# Variants of a minibinder against a MarR family regulator

The starting design was a 65-residue, three-helix minibinder, modelled with its first helix lying across a mostly helical surface of the target, a MarR family DNA-binding transcriptional regulator from Paenibacillaceae.

Target sequence: MKKPSIGKMLSYVHRINQKELAGILKPFDIGGGGHHSYLKAILSNPGLNQDQLTNEVKFDKATTTRCVKQLEEAGYVYRSVDARDRRSYLLYPTQKAKDFEPVLKRILDEFSLQMTNCLSESDKQQFADLLKKIYDSKQG

Starting design: PTAEEYIDYLKRFYAFFKKEGQTEEGEVYLRAAEIVAERNLSAAELIALLERMLDTHAAEVRRRQ

This is the structural model for those sequences.
Amino acid sequence: MKKPSIGKMLSYVHRINQKELAGILKPFDIGGGGHHSYLKAILSNPGLNQDQLTNEVKFDKATTTRCVKQLEEAGYVYRSVDARDRRSYLLYPTQKAKDFEPVLKRILDEFSLQMTNCLSESDKQQFADLLKKIYDSKQG
Amino acid sequence: PTAEEYIDYLKRFYAFFKKEGQTEEGEVYLRAAEIVAERNLSAAELIALLERMLDTHAAEVRRRQ
């Protein structure tokens, strides 16, 4: 039997993580498809427009538009007209999002520890370094 | 978030740990859900509670070794 490629294994691990994390975040009206990544990005960088947010999270524009709308409907995000370009909107976290942020950070950190608990600390560091090498090479 | 939302998330985390075969670690989250059901906690109070309970659990595990 052929071993799965690195790319295939990354895809499998990502899908497992997203499914499990979506279940944990469901009580907070945060959907599956990477919604927490968008919320985290907006909390870290208030005032991004949707194009900047798409580039930050590395999903496609259609996914960004849908996720931002859903986060807005759930009360985590609001938009404001960009004074520099009135055809554009800037994205900001609501007070609900800011109040939730410490809990969200804890959930994400604990989930990450649990999902990687099969790795030693040395292996975790090496894996993170290798992933960063790949990531940095694509920032083009 | 409401107390009910926190309780639901804590129970979901318990179920996640149980599915992973780590029931003892997961029970910390279940006990936390029981405390939240009896008291309304802020986000900061919930985080502090979880940190204390997880530290206590980790210390107990070390003593057994």

The binder's Pro1, Glu5, Tyr6, Asp8 and Tyr9 gathered around the target's Pro27–Phe28 loop. Further along helix 1, Phe13, Phe16 and Phe17 covered a target patch that included Ile24, Ile107, Glu110, Phe111 and Gln114. Helix 2 reached the target's Glu110, and helix 3 its Pro102, Val103 and Arg106.

All structures and binding changes here were computed by a model, not measured. Each step was built on and compared with the reference, the best design up to that point.

## 1. Phe17Glu

Phe17, in helix 1, rested against the target's Glu110 and Gln114. Computed binding fell sharply, and the starting design remained the reference. The variant could not be placed reliably, perhaps because an acid in place of a nonpolar ring repelled the target's Glu110.

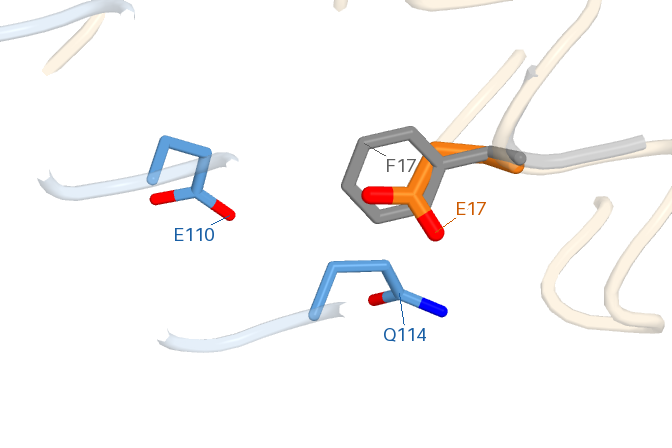
Phe17Glu laid onto the reference pose near target Glu110 and Gln114, with the old side chain gray, the new one orange and target residues blue. Only one of the repeated predictions is pictured each time, with dashes for its possible hydrogen bonds; the description keeps to bonds found in a majority of the models.

## 2. Phe13Met

Phe13, also in helix 1, touched the target's Ile24, Ile107, Glu110 and Phe111. Computed binding went up, and this variant became the reference. Methionine kept the contacts with target Ile24 and Phe111, while the binder's Glu51 gained a salt bridge to target Arg106. A flexible nonpolar chain may have fitted this patch more easily than a rigid ring.

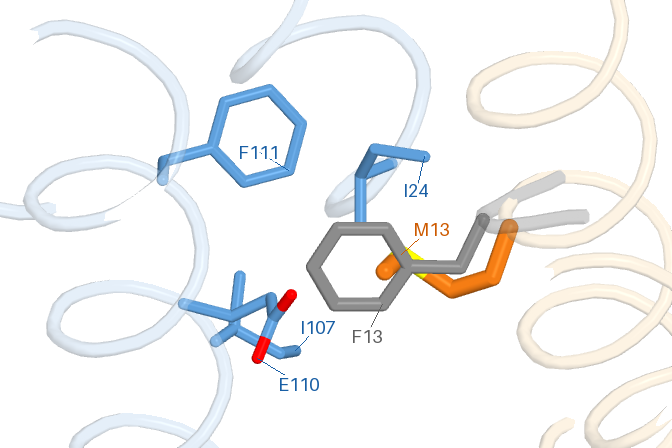
Phe13Met with target Ile24, Ile107, Glu110 and Phe111.

## 3. Met13Glu

Met13 lay against the target's Ile24 and Phe111. Glutamate brought a large drop in computed binding, so methionine stayed. No dependable pose emerged, plausibly because burying a charge among nonpolar residues, near the target's acidic Glu110, was costly.

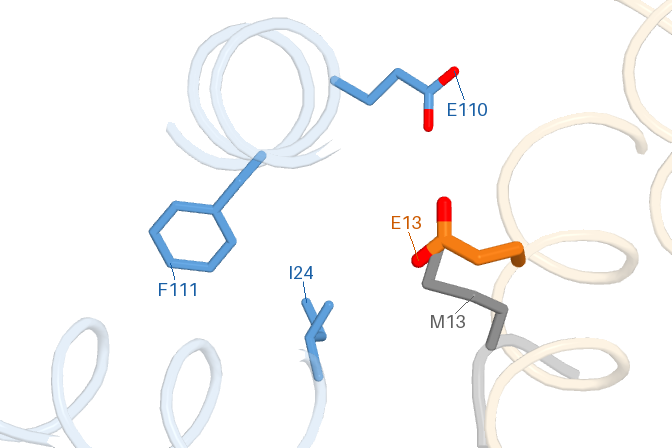
Met13Glu with target Ile24, Glu110 and Phe111.

## 4. Gln22Asn + Val36Ile

Gln22, in a binder loop, hydrogen-bonded to the target's Gln114, while Val36 in helix 2 had no steady target contact. Computed binding held about level, and neither mutation was kept. The shorter Asn22 only grazed target Gln114 and Ile36 stayed off the interface, suggesting that the hydrogen bond mattered little.

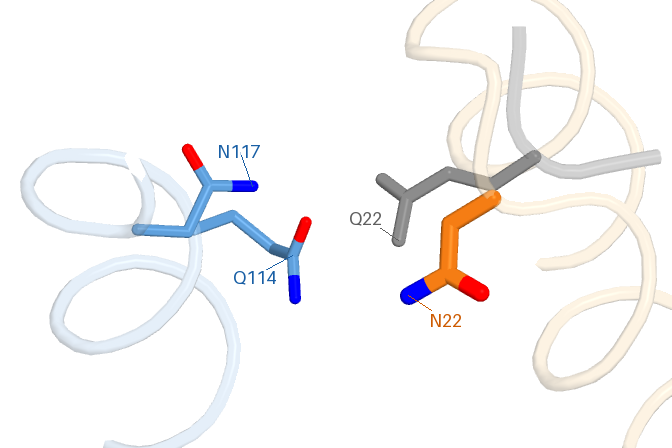
Gln22Asn with target Gln114 and Asn117.

## 5. Glu5Ala

Glu5, early in helix 1, leaned on the target's Phe28. Alanine raised computed binding and was carried forward. It touched both Pro27 and Phe28 of the target, although the binder's Gln22 hydrogen bond and Glu51 salt bridge were lost. A methyl group probably suited these two nonpolar rings better than a carboxylate did.

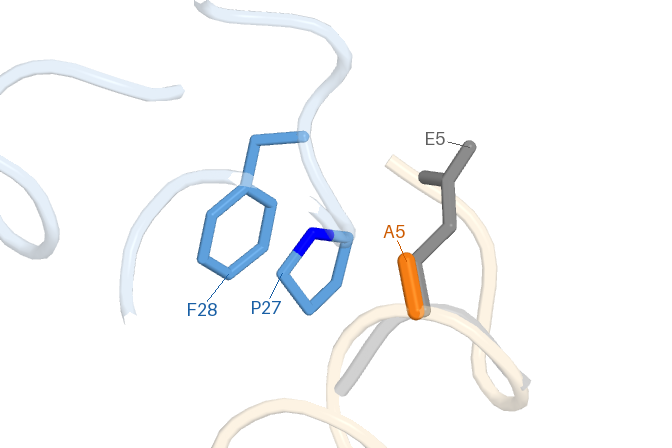
Glu5Ala with target Pro27 and Phe28.

## 6. Phe17Leu + Glu25His

Phe17 contacted the target's Glu110 and Gln114, and Glu25 in helix 2 held a negative charge close to that same Glu110. Together the mutations moved computed binding up, and both entered the reference. Leu17 kept the ring's partners, His25 touched and hydrogen-bonded to target Glu110, and the binder's Met13 now reached target Ile107 and Glu110. Relief of charge repulsion was a plausible cause, but this step did not separate the two mutations.

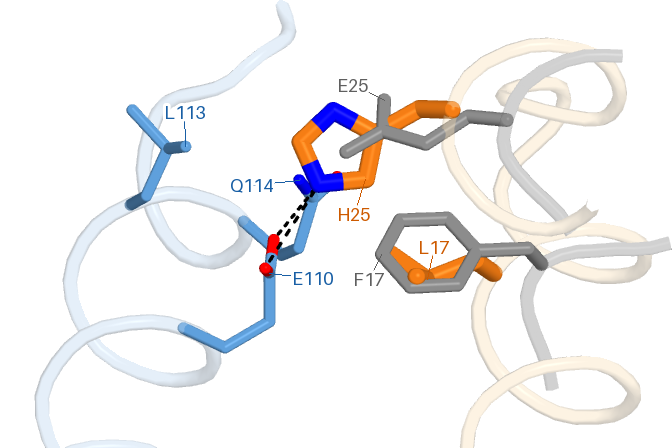
Phe17Leu + Glu25His with target Glu110, Leu113 and Gln114.

## 7. Glu20Gln

The binder's Glu20, late in helix 1, brushed the target's Gln114 and Asn117. Computed binding was essentially unchanged, and the reference stood. Glutamine made the same marginal contacts, so the charge seemed unimportant here.

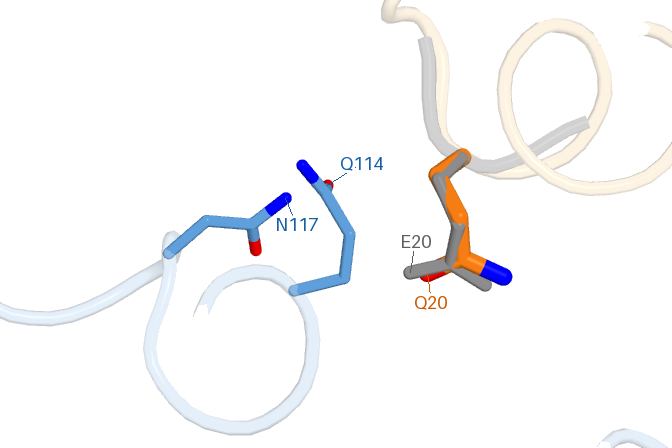
Glu20Gln with target Gln114 and Asn117.

## 8. Tyr9Pro

Tyr9 in helix 1 sat among the target's Ile24, Phe28, Val103 and Ile107. Computed binding went down steeply, and tyrosine was retained. Proline reached only the target's Pro27 and Phe28. It likely left the hydrophobic cluster uncovered and, lacking a backbone amide hydrogen, may also have disturbed the helix.

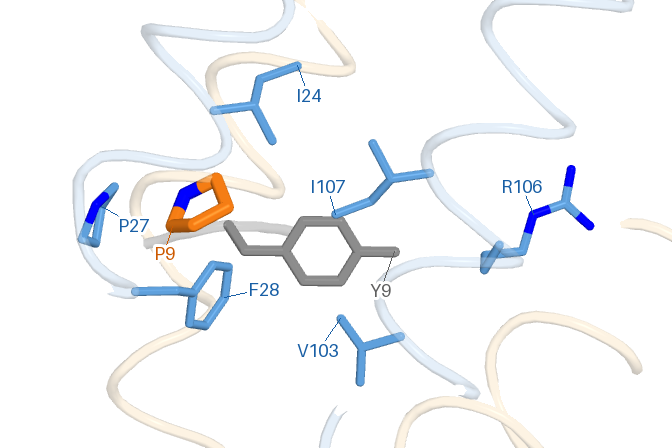
Tyr9Pro with target Ile24, Pro27, Phe28, Val103, Arg106 and Ile107.

## 9. Pro1Phe

Pro1, at the binder's amino terminus, touched the target's Phe28. With phenylalanine, computed binding rose, giving a new reference. The ring spanned target Phe28, Phe100 and Val103, while the binder's Tyr6 shifted from target Phe28 to Val103. The gain probably came from covering more nonpolar surface.

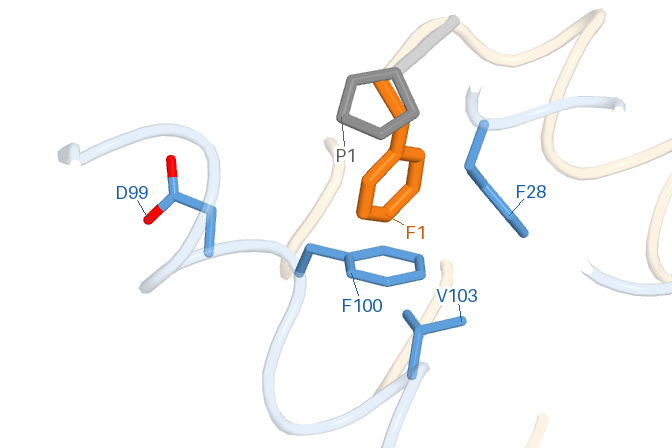
Pro1Phe with target Phe28, Asp99, Phe100 and Val103.

## 10. Tyr6Ile

Tyr6 in helix 1 met the target's Val103. The mutation lowered computed binding and was dropped. Ile6 touched target Phe28 instead, and the binder's Phe1 traded target Val103 for Tyr76 and Lys96. Losing both rings from target Val103 may explain the decline.

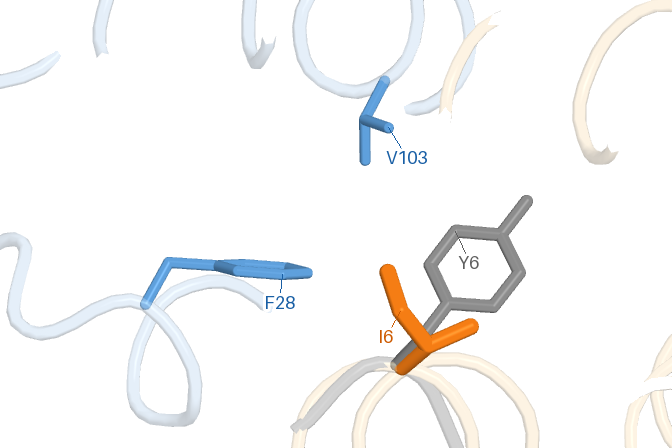
Tyr6Ile with target Phe28 and Val103.

## 11. Leu17Phe

This step restored the original ring in place of Leu17, which touched the target's Glu110 and Gln114. Computed binding hardly moved, and leucine stayed. Phenylalanine contacted the same pair. The two seemed interchangeable, pointing to Glu25His as the likelier source of the gain in step 6.

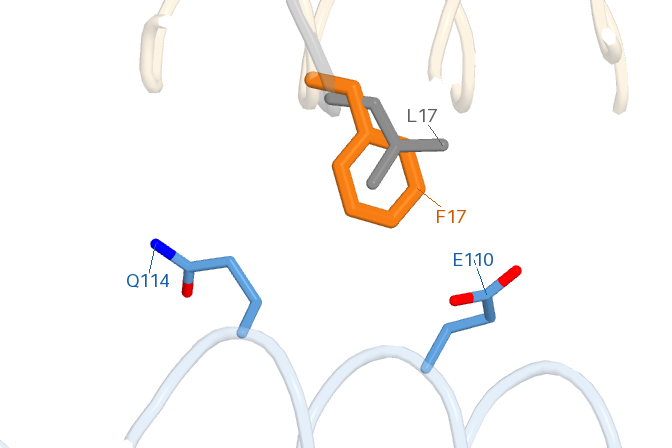
Leu17Phe with target Glu110 and Gln114.

## 12. Leu54His

Leu54 in helix 3 lay along the target's Arg106. Computed binding declined, so the reference was unchanged. Histidine instead touched target Asp109 and Leu113 and hydrogen-bonded to Glu110, while the binder's Phe1 and Tyr9 both lost target Val103. The new bond apparently did not repay the lost nonpolar contact.

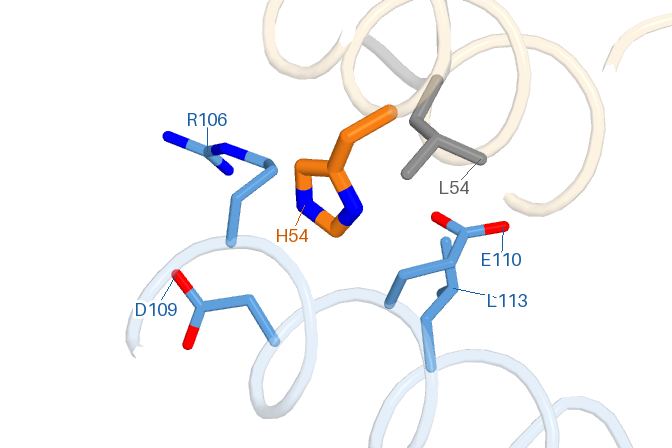
Leu54His, with the old binder laid onto the new pose, near target Arg106, Asp109, Glu110 and Leu113.

## 13. Lys19Gly

Lys19 in helix 1 formed a salt bridge with the target's Glu20. Computed binding stayed about the same, and lysine was kept. Glycine had no steady target contact, suggesting that the bridge added little, as is common where water competes for charged groups.

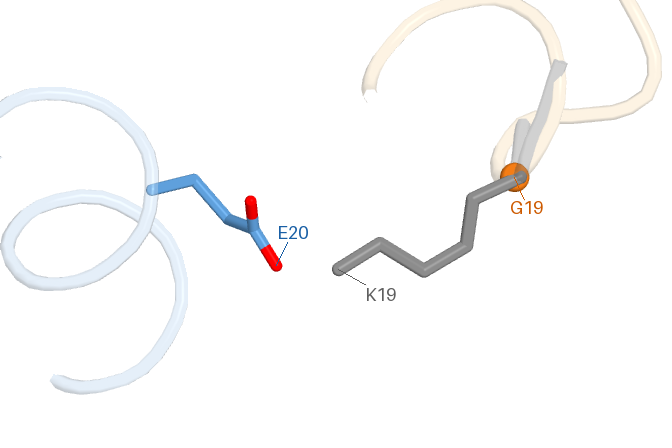
Lys19Gly with target Glu20.

## 14. Phe16Gln + Leu17Met

In helix 1, Phe16 covered the target's Glu20, Phe111 and Gln114, and Leu17 its Glu110 and Gln114. A large fall in computed binding followed, and neither mutation was kept. Gln16 touched and hydrogen-bonded to target Glu20 alone, while Met17 retained only target Glu110. Losing contact with the target's Phe111 and Gln114 was a likely cause, though neither mutation was tested alone.

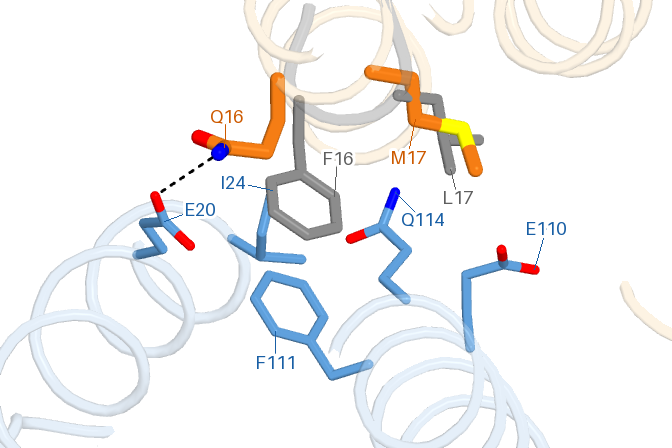
Phe16Gln + Leu17Met with target Glu20, Ile24, Glu110, Phe111 and Gln114.

## 15. Met13Ile

In the reference, Met13 contacted the target's Ile107 and Glu110. Computed binding went down with isoleucine, and methionine remained. Ile13 kept only target Glu110. Being shorter and branched near the backbone, it probably reached the nonpolar patch less well.

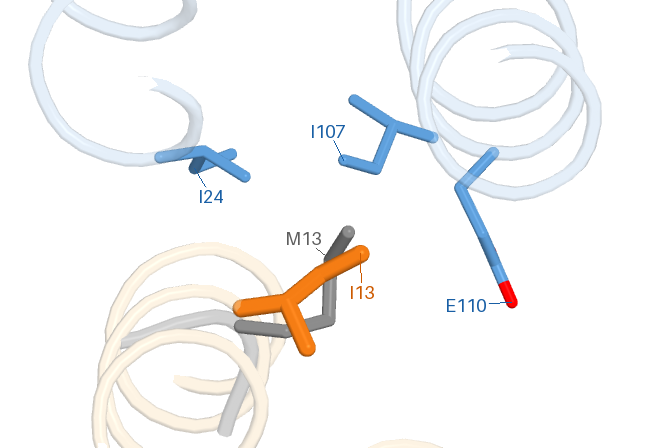
Met13Ile with target Ile24, Ile107 and Glu110.

## 16. Asp8Tyr

Asp8 in helix 1 sat against the target's Pro27. Tyrosine reduced computed binding and was not adopted. It still touched that proline, but the binder's Ala5 no longer did, and Phe1 and Tyr6 lost target Val103. The bulky ring may have nudged this end of the binder out of position.

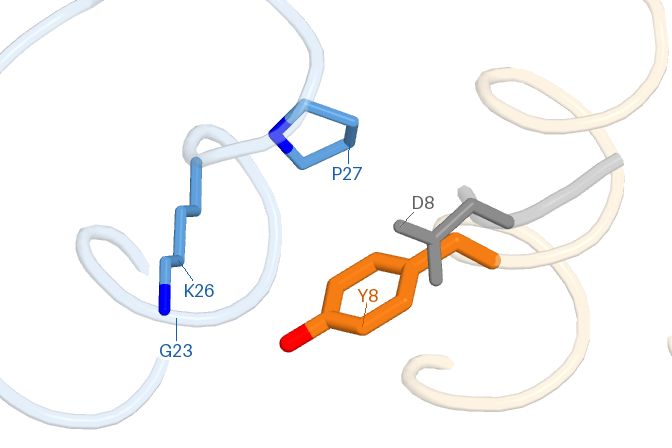
Asp8Tyr with target Gly23, Lys26 and Pro27.

## 17. Glu20Gln

The binder's Glu20, still skimming the target's Gln114 and Asn117, was mutated again, now with Phe1 present. Computed binding was about level, leaving the reference as it was. Gln20 settled against target Gln114 and the binder's Tyr29 replaced Leu17 against target Glu110, with no evident net benefit.

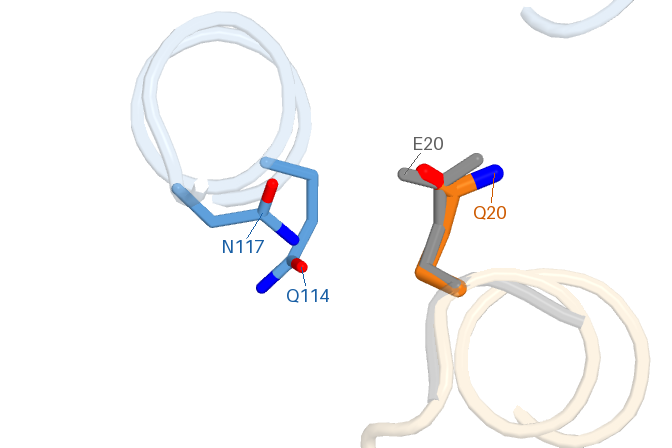
Glu20Gln beside target Gln114 and Asn117.

## 18. Glu27Leu

Glu27 in the binder's helix 2 made no lasting contact with the target. There was no clear change in computed binding, and glutamate stayed. Leucine also remained off the interface, which probably explains the result.

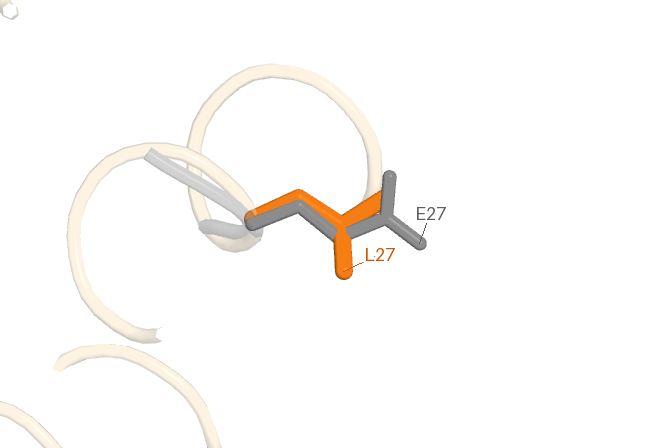
Glu27Leu, with no target residue near enough to be drawn.

## 19. Asp8Ile

Asp8, resting on the target's Pro27, was this time replaced by isoleucine. Computed binding held steady, and the mutation was not carried forward. Ile8 touched the same proline. Read with step 16, this suggested that the position needed no charge but accommodated a large ring poorly.

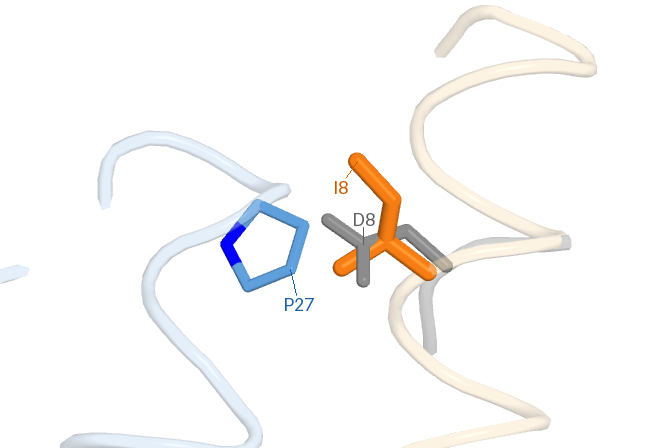
Asp8Ile with target Pro27.

## The final design and what the target favors

The best design was the reference from step 9, carrying Pro1Phe + Glu5Ala + Phe13Met + Phe17Leu + Glu25His. Its computed binding was far above that of the start, and its interface was predicted with confidence.

Final design: FTAEAYIDYLKRMYAFLKKEGQTEHGEVYLRAAEIVAERNLSAAELIALLERMLDTHAAEVRRRQ

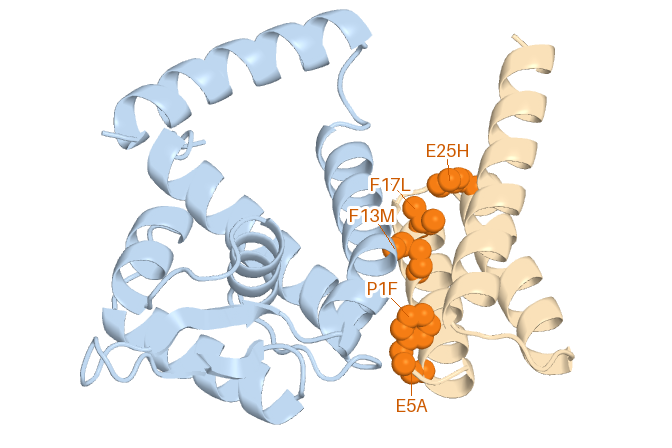
The whole final complex, with the target pale blue, the binder pale orange and side chains that differ from the start as orange spheres.

The predictions favor a largely nonpolar face along the binder's amino terminus and helix 1. Aromatic residues at binder positions 1, 6 and 9 cover the target surface around Phe28 and Val103, with a small alanine at 5 beside the target's Pro27. Position 13 favors flexible methionine over phenylalanine or isoleucine, and 17 accepts leucine or phenylalanine. Phenylalanine at 16, against the target's Phe111, and histidine at 25, bonded to its Glu110, also appear favored, though both were changed only in paired mutations.

The predictions disfavor glutamate at binder positions 13 and 17, near the target's Glu110, as well as proline at 9, isoleucine at 6, tyrosine at 8 and histidine in place of Leu54. Mutations at binder positions 19, 20, 22, 27 and 36 made little computed difference. Overall, predicted binding appears to depend more on well-fitted nonpolar contact, and on keeping acids away from the target's Glu110, than on polar bonds at the rim.